# Tuning a minibinder against a Pseudomonas DUF3077 protein

The target, a DUF3077 domain-containing protein from Pseudomonas: MFTNQAPRRSRGRRRNGMEKELQIPRIKKLATTGVGHFGEGAEVGVQDPLFRVVAGHPLDHAVEQATVLMCAVHKISDLAMVETDHLPTLLTAVHYLSGMAKALAQDVNHGLTVRLPAE

The starting design, a 94-residue minibinder: GLSKEERRRALRDLILENELFFAYLRVQSPLVRLLELEDDDDDDDDDDDEEEEELIKEYKDAKKEAEKFPDKNPKSLVKVIDNADKAVDKLEKR

Backbone model:
Amino acid sequence: MFTNQAPRRSRGRRRNGMEKELQIPRIKKLATTGVGHFGEGAEVGVQDPLFRVVAGHPLDHAVEQATVLMCAVHKISDLAMVETDHLPTLLTAVHYLSGMAKALAQDVNHGLTVRLPAE
Amino acid sequence: GLSKEERRRALRDLILENELFFAYLRVQSPLVRLLELEDDDDDDDDDDDEEEEELIKEYKDAKKEAEKFPDKNPKSLVKVIDNADKAVDKLEKR
């Protein structure tokens, strides 16, 4: 039995404190910066990493994608506990998927740190 | 190499490390949403207050879960939490 009685939510439409005279278009949603990366190049410290977060994506989307990746990592890790014949392949998948998630989280953390200065 | 028991132990340690990372992501998610609500501060609507309260609770629950892990919390997470606690305190006082 399911219930559909979740409360309805609506965002307020009136922006009187930010009316047209001083209204700045809301063009600065929190976005990825491109700092997050993973996968070292062939020569450590000299070459760019193999993978980098593309700047300009909404941060809430980046966190959601990192969560999706870690859900997959969790399930693959559980499978690795019982599927020993494929362990090297499963661990390789865990390595790259978790690397992508960590790059996203590092990028999100950088964006948050810029907006939440230590004061 | 490694014995079967050593491999299972290493894999179990990996799973626990991933759970810490999950806790980190759960802290980041509501914080991003809270900051985006703060940019839209010209409206004192009850709908915004309800969403804000839910996000603050989600943040506090996620912070509590992250604090259950060993002393090796990432320095970046600690700094973000410290700054976010200040922001949440300001939101709760208005």
């Amino acid at each position: 039995m399911f219930t559909n009685q979740a409360p309805r939510r609506s965002r307020g439409r009136r922006r009187n404190g930010m009316e047209k005279e001083l209204q700045i278009p809301r063009i600065k949603k929190l976005a990825t910066t491109g700092v997050g990366h993973f996968g070292e190049g062939a020569e450590v410290g000299v070459q760019d990493p193999l993978f980098r977060v593309v700047a300009g994506h909404p941060l809430d989307h980046a966190v959601e994608q990192a969560t999706v990746l870690m859900c997959a990592v969790h399930k693959i890790s559980d499978l690795a506990m019982v599927e020993t014949d494929h362990l090297p392949t499963l661990l390789t998948a865990v390595h790259y998927l978790s690397g992508m998630a960590k790059a996203l989280a590092q990028d999100v953390n950088h964006g948050l740190t810029v907006r939440l200065p230590a004061e | 190499g490694l014995s079967k028991e050593e491999r299972r132990r290493a894999l179990r340690d990996l799973i626990l490390e991933n759970e810490l990372f999950f806790a980190y992501l759960r802290v980041q998610s509501p914080l991003v949403r809270l900051l985006e609500l703060e940019d839209d501060d010209d409206d004192d609507d009850d709908d915004d207050d309800e969403e804000e309260e839910e996000l603050i609770k989600e943040y506090k629950d996620a912070k509590k879960e992250a604090e259950k892990f060993p002393d090796k919390n990432p320095k970046s997470l600690v700094k973000v939490i410290d700054n976010a606690d200040k922001a949440v305190d300001k939101l709760e006082k208005r």

The site is mostly helical. Target residues Met70, Ala80, Met81, Leu87, Ala105 and Leu112 offer nonpolar surface, with Asp60 and Arg115 adding charge. The binder's first helix lies along it, and its third reaches target Leu116.

Every structure and outcome here is computed, with no experimental confirmation. Each variant is built on and compared with the best design so far, the reference.

## Leu25Phe/Arg33Phe/Asp45Tyr/Ala84His

In silico, this variant's affinity falls far below the reference's, and no reliable complex emerges. Of the four binder residues, only Leu25 had firm contacts, against target Ala66 and Met70. A bulky ring may crowd that spot, but the mutations cannot be separated.

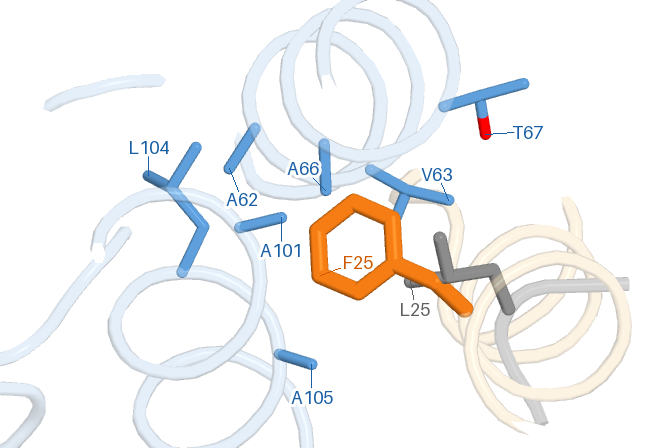
Leu25Phe overlaid on the earlier pose near target Ala66 and Thr67, with the old side chain gray, the new one orange and target residues blue. Dashes in these pictures mark polar contacts in a single prediction; the discussion ignores those that don't recur across predictions.

## Lys93Ala

The computed result for Lys93Ala is essentially unaltered binding. Neither side chain holds a contact with the target. Elsewhere, binder Leu25 gains target Thr67 and binder Tyr24 lets go of target Asn109, with no apparent net effect.

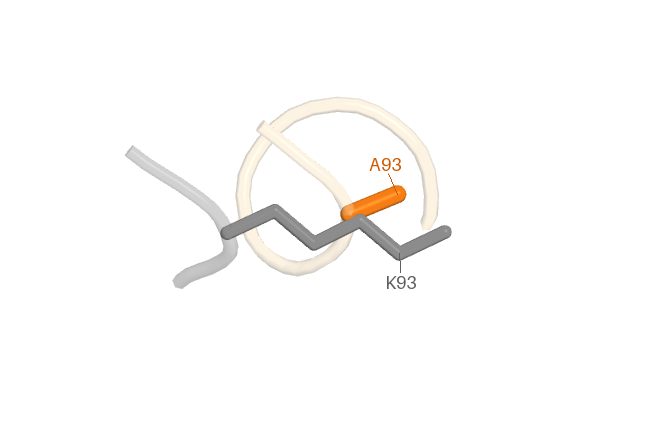
Lys93Ala, with no target residue close enough to draw.

## Gln28Ser/Leu31Trp

With Gln28Ser/Leu31Trp in place, predicted binding is far worse, with no dependable pose. Binder Gln28 hydrogen-bonded to the target's Ala105 backbone and lay against its Val108 and Leu112, while binder Leu31 also touched Leu112. Serine may be too short, tryptophan too large, or both.

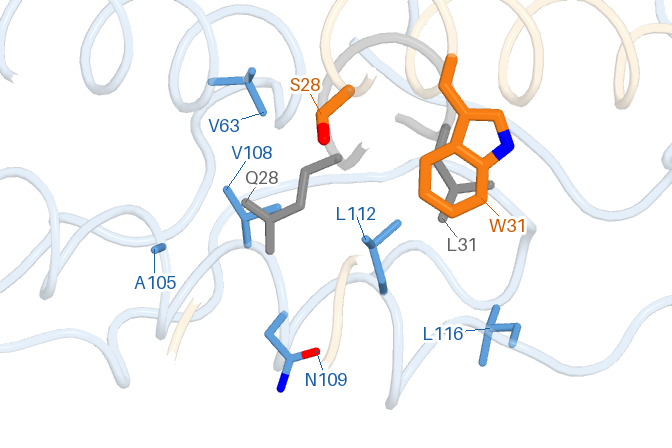
Gln28Ser/Leu31Trp near target Ala105, Val108 and Leu112.

## Ser76Asn

Modelled affinity for Ser76Asn is on par with the reference. Both small polar side chains only graze target Asn109.

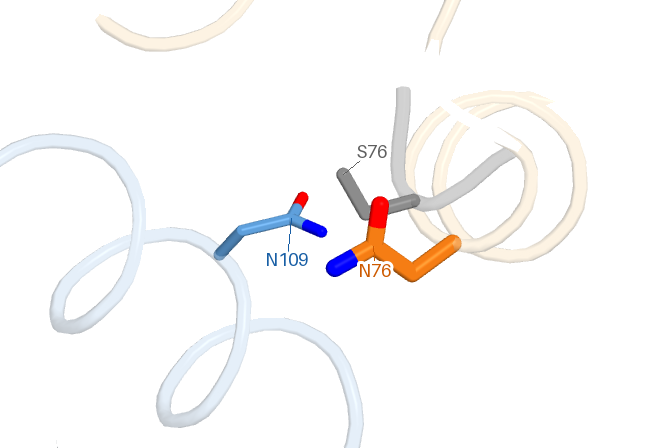
Ser76Asn beside target Asn109.

## Asp42Tyr

Asp42Tyr leaves computed binding about the same. This binder loop position makes no lasting target contact with either side chain.

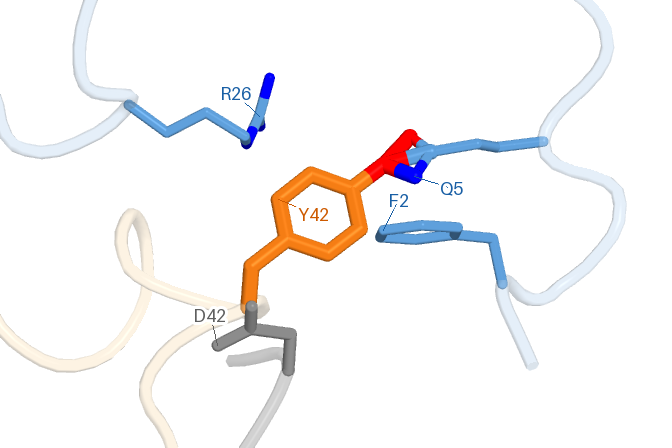
Asp42Tyr near target Phe2, Gln5 and Arg26, with the old binder overlaid on the new pose.

## Arg33His/Asp40Tyr

Carrying Arg33His/Asp40Tyr, the binder is expected to bind about as well. His33 brushes target Asp60, and position 40 trades a glancing touch on target Arg11 for one on Ile27. Binder Glu19 gains a hydrogen bond to target His74, while binder Asn83 loses its bond to the target's Leu116 backbone.

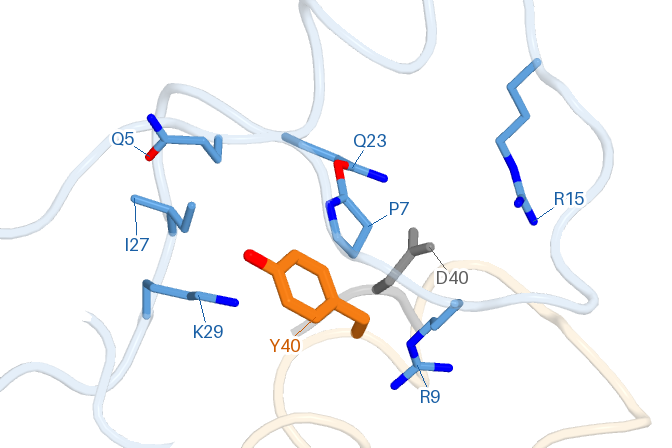
Asp40Tyr near target Ile27 and Lys29.

## Leu11Lys/Leu25His/Asp40Asn/Glu51Asp

Predicted affinity for this variant matches the reference. Lys11 keeps leucine's contacts with target Ala80, Met81 and Leu87 and hydrogen-bonds to the Ala80 backbone. His25 retains target Ala66 and Met70, adds Val63 and hydrogen-bonds to Thr67; positions 40 and 51 make no stable contact. Polar residues seem acceptable when they still pack and find a partner.

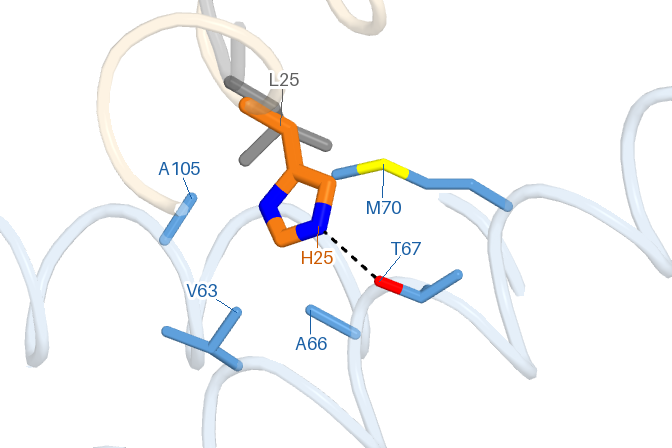
Leu25His among target Val63, Ala66, Thr67 and Met70.

## Glu19Leu/Leu31Arg/Asp45Glu/Glu54Arg

These four mutations give far weaker computed binding and no trustworthy pose. Only binder Leu31 was firmly engaged, on target Leu112, whereas Glu19 just skimmed target His74. Putting a charge against leucine is a plausible but unisolated cause.

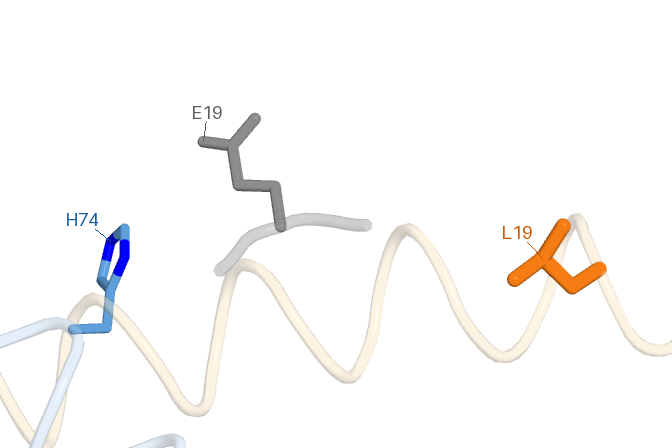
Glu19Leu overlaid on the earlier pose beside target His74.

## Arg12Glu/Leu35Ala/Asp45Leu/Lys86Leu

This variant is expected to bind much as the reference does, although its pose shifts. Shortening binder Leu35 keeps target Leu30 but gives up Leu116, and the other three positions touch little or nothing. The full leucine appears dispensable in this combination.

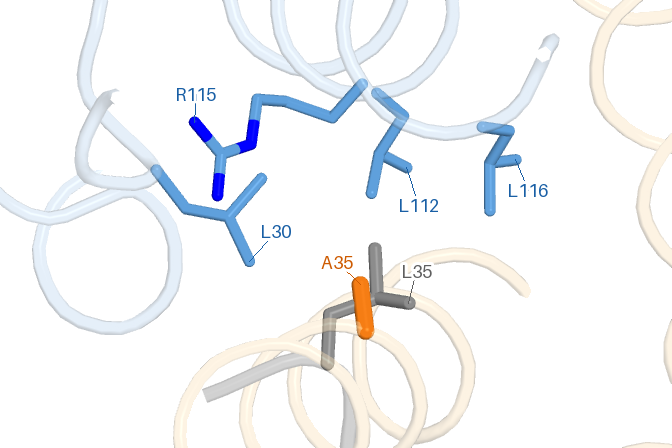
Leu35Ala near target Leu30 and Leu116.

## Ile15Arg

In silico, Ile15Arg improves affinity and becomes the reference. Isoleucine rested on target Ser77 and Met81; arginine instead forms a salt bridge with target Asp78. Its length and positive charge probably suit this spot by reaching an acid that isoleucine cannot pair with.

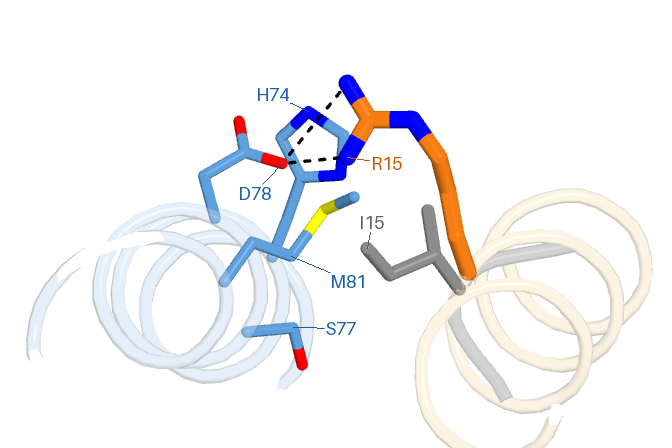
Ile15Arg near target Ser77, Asp78 and Met81.

## Leu11Ile

Computed binding is unchanged by Leu11Ile. Both isomers sit against target Ala80 and Met81, so this patch seems indifferent to where the side chain branches.

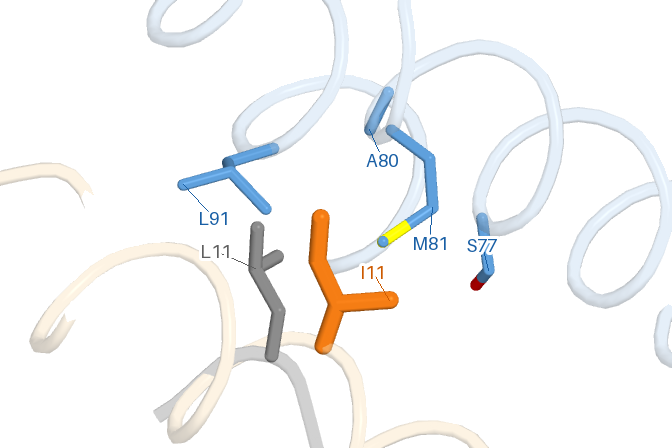
Leu11Ile beside target Ala80 and Met81.

## Arg15Ala/Leu25Asn/Val32Leu/Glu36Met

With these mutations, the binder is predicted to bind far worse, and its placement becomes uncertain. Alanine cannot keep the bridge to target Asp78, and asparagine offers target Ala66 and Met70 less nonpolar surface. Binder Val32 had contacted target Leu59, Asp60 and Leu112, and binder Glu36 had hydrogen-bonded to the target's Leu30 backbone. Any of these changes could contribute.

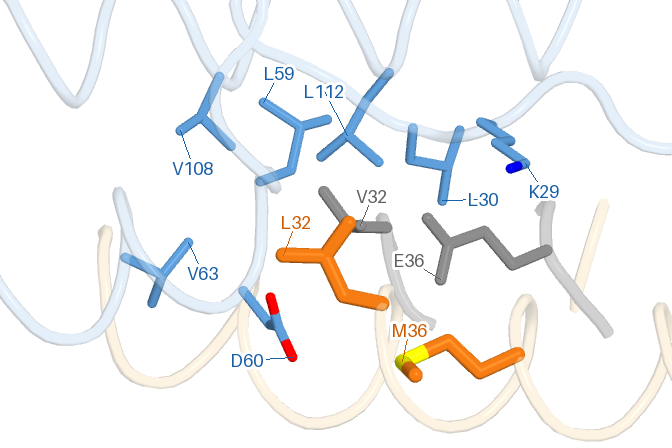
Val32Leu/Glu36Met near target Leu30, Leu59 and Asp60.

## Arg7His/Phe21Ile/Asp39Glu/Lys93Ala

This variant's modelled affinity rises, and all four mutations enter the reference. His7 extends from target Leu87 to Pro88 and Leu91. Ile21 keeps target Met70 and Lys102 but releases Ala101 and Ala105, and Glu39 preserves the salt bridge to target Arg115. Lys93Ala was neutral alone, so the gain probably lies somewhere among the other three.

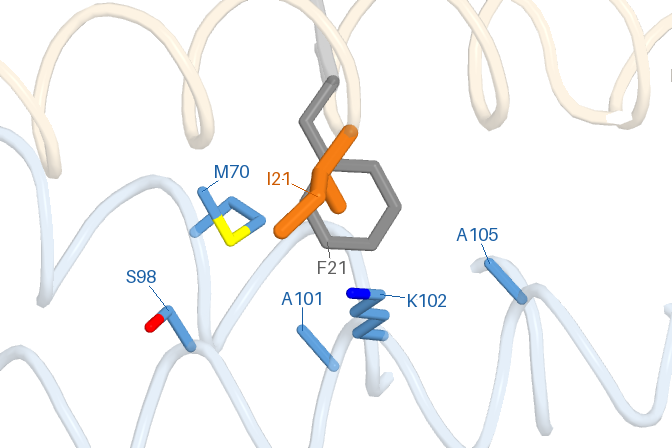
Phe21Ile near target Met70, Ala101, Lys102 and Ala105.

## Val32Ile

Val32Ile yields about the same computed binding. The extra carbon reaches target Val63 while contacts with Leu59, Asp60 and Leu112 remain. There is room for it, but no evident benefit.

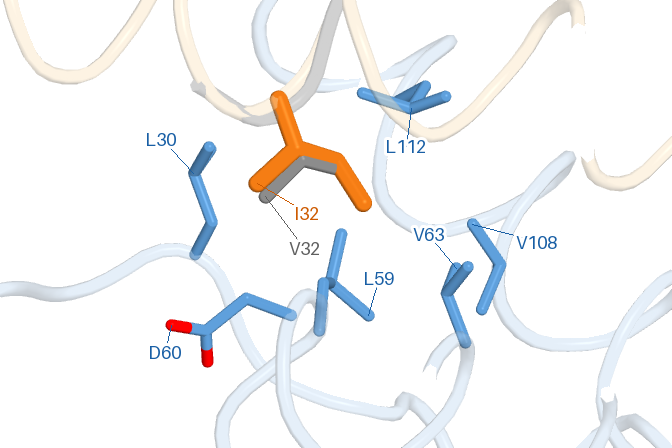
Val32Ile among target Leu59, Asp60, Val63 and Leu112.

## Asn18His/Leu31Ile

With Asn18His/Leu31Ile, the design is expected to bind better, and it becomes the reference. His18 lies on target Met70 and Val73, as asparagine did, and Ile31 stays on target Leu112. A closer fit is possible, but the contacts do not explain the gain or assign it to either mutation.

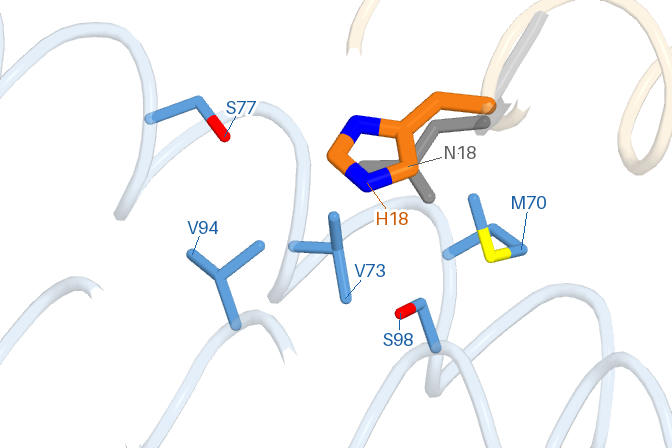
Asn18His beside target Met70 and Val73.

## His7Tyr/Gln28Trp/Glu36Arg/Val80Phe

Predicted affinity declines for this variant, and the pose moves. Much looks attractive: Tyr7 covers target Leu87, Pro88 and Leu91, Arg36 forms a salt bridge with target Asp60, and Phe80 adds target Leu116. However, Trp28 loses glutamine's hydrogen bonds to target Ala105 and Asn109, and binder Ile31 leaves target Leu112. The larger rings may disturb the fit there.

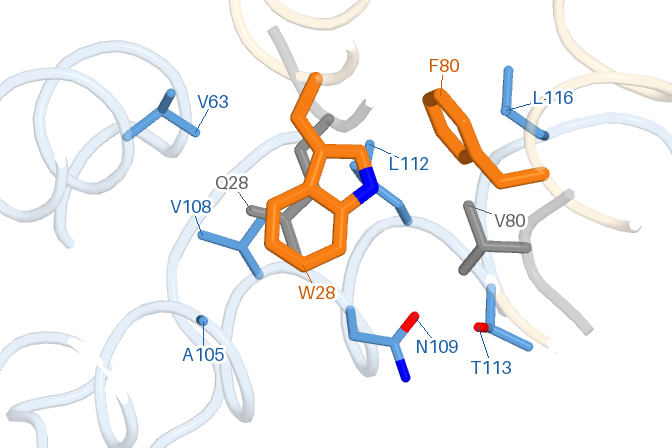
Gln28Trp/Val80Phe around target Ala105, Asn109, Leu112 and Leu116.

## Glu39Ser/Val80Ala

Computed binding weakens with Glu39Ser/Val80Ala. Serine gives up the salt bridge to target Arg115, and alanine only grazes target Leu112, where valine packed. Either loss could account for the decline.

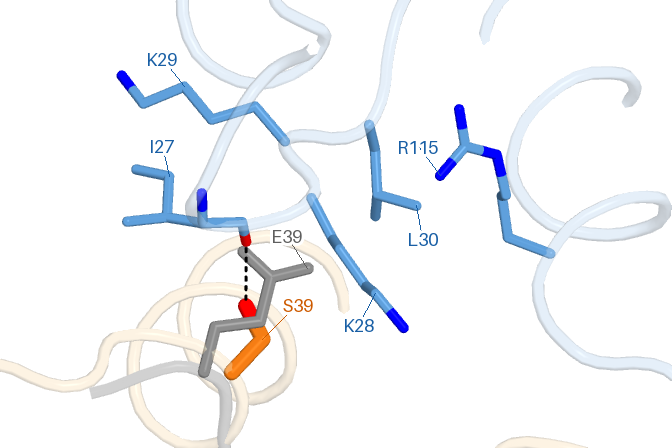
Glu39Ser near target Lys28 and Arg115.

## Ser76Leu

With Ser76Leu in place, the binder is predicted to bind worse. Leucine presses on target Gln106 and Asn109, while binder Val80 loses target Leu112. Since asparagine was tolerated, a greasy group may be a poor match for these amides and may nudge the third helix away.

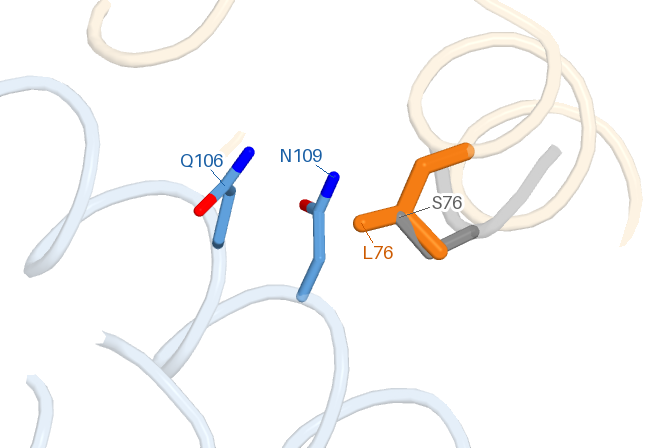
Ser76Leu beside target Gln106 and Asn109.

## Phe22Leu/Glu36Leu

In silico, Phe22Leu/Glu36Leu lowers affinity. Leu22 keeps target Met70 but no longer reaches Cys71. Leu36 removes a like-charge pairing with target Asp60 and touches Leu30, yet binder Gln28 loses its bond to target Asn109 and binder Val80 leaves target Leu112. Those losses may outweigh any relief from repulsion.

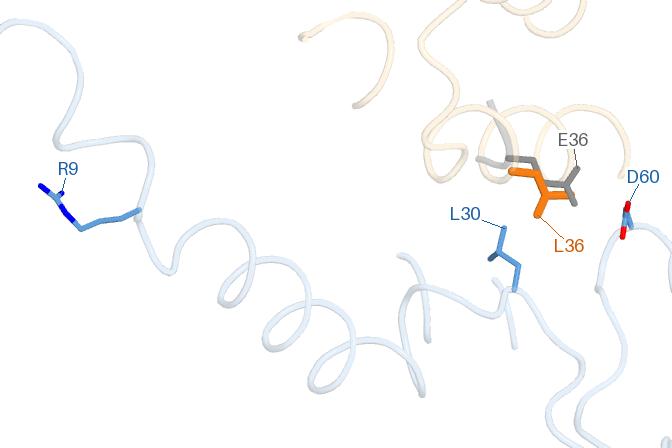
Glu36Leu near target Leu30 and Asp60.

## The final design

The best design is the Asn18His/Leu31Ile variant: GLSKEEHRRALRDLRLEHELIFAYLRVQSPIVRLLELEEDDDDDDDDDDEEEEELIKEYKDAKKEAEKFPDKNPKSLVKVIDNADKAVDKLEAR

Relative to the start, it carries Arg7His/Ile15Arg/Asn18His/Phe21Ile/Leu31Ile/Asp39Glu/Lys93Ala. Its predicted binding is far better, and its interface is modelled with confidence.

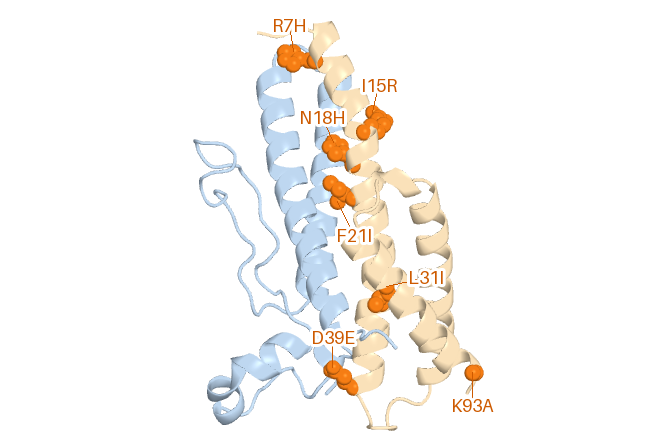
The final complex, with the target pale blue, the binder pale orange and side chains that differ from the start as orange spheres.

## What this target wants from a binder

The predictions favor a long helix with a largely nonpolar face. Binder His7 and Leu11 cover the patch from target Ala80 to Leu91. His18, Ile21 and Phe22 gather around target Met70, and Leu25 meets target Ala66 and Thr67. Binder positions 31, 32 and 80 converge on target Leu112, where the favored designs use medium-sized aliphatic side chains.

Among polar residues, the predictions favor Gln28, which hydrogen-bonds to target Ala105 and Asn109, and an acid at 39 facing target Arg115. Binder Glu17 also pairs with target Lys102, and Asn83 with the target's Leu116 backbone. Arginine at 15 is the only mutation that improves predicted binding alone, although its bridge to target Asp78 is not a steady contact in the final model.

The predictions argue against leucine at binder position 76. More tentatively, since these came in combinations, they disfavor tryptophan or arginine at 31, replacing Gln28, shrinking Phe22, and alanine or phenylalanine at 80. Even Glu36, despite its like-charged target neighbor Asp60, is never replaced in a variant that keeps up with the reference. Changes at binder positions out of contact, such as 42 and 93, offer little predicted gain.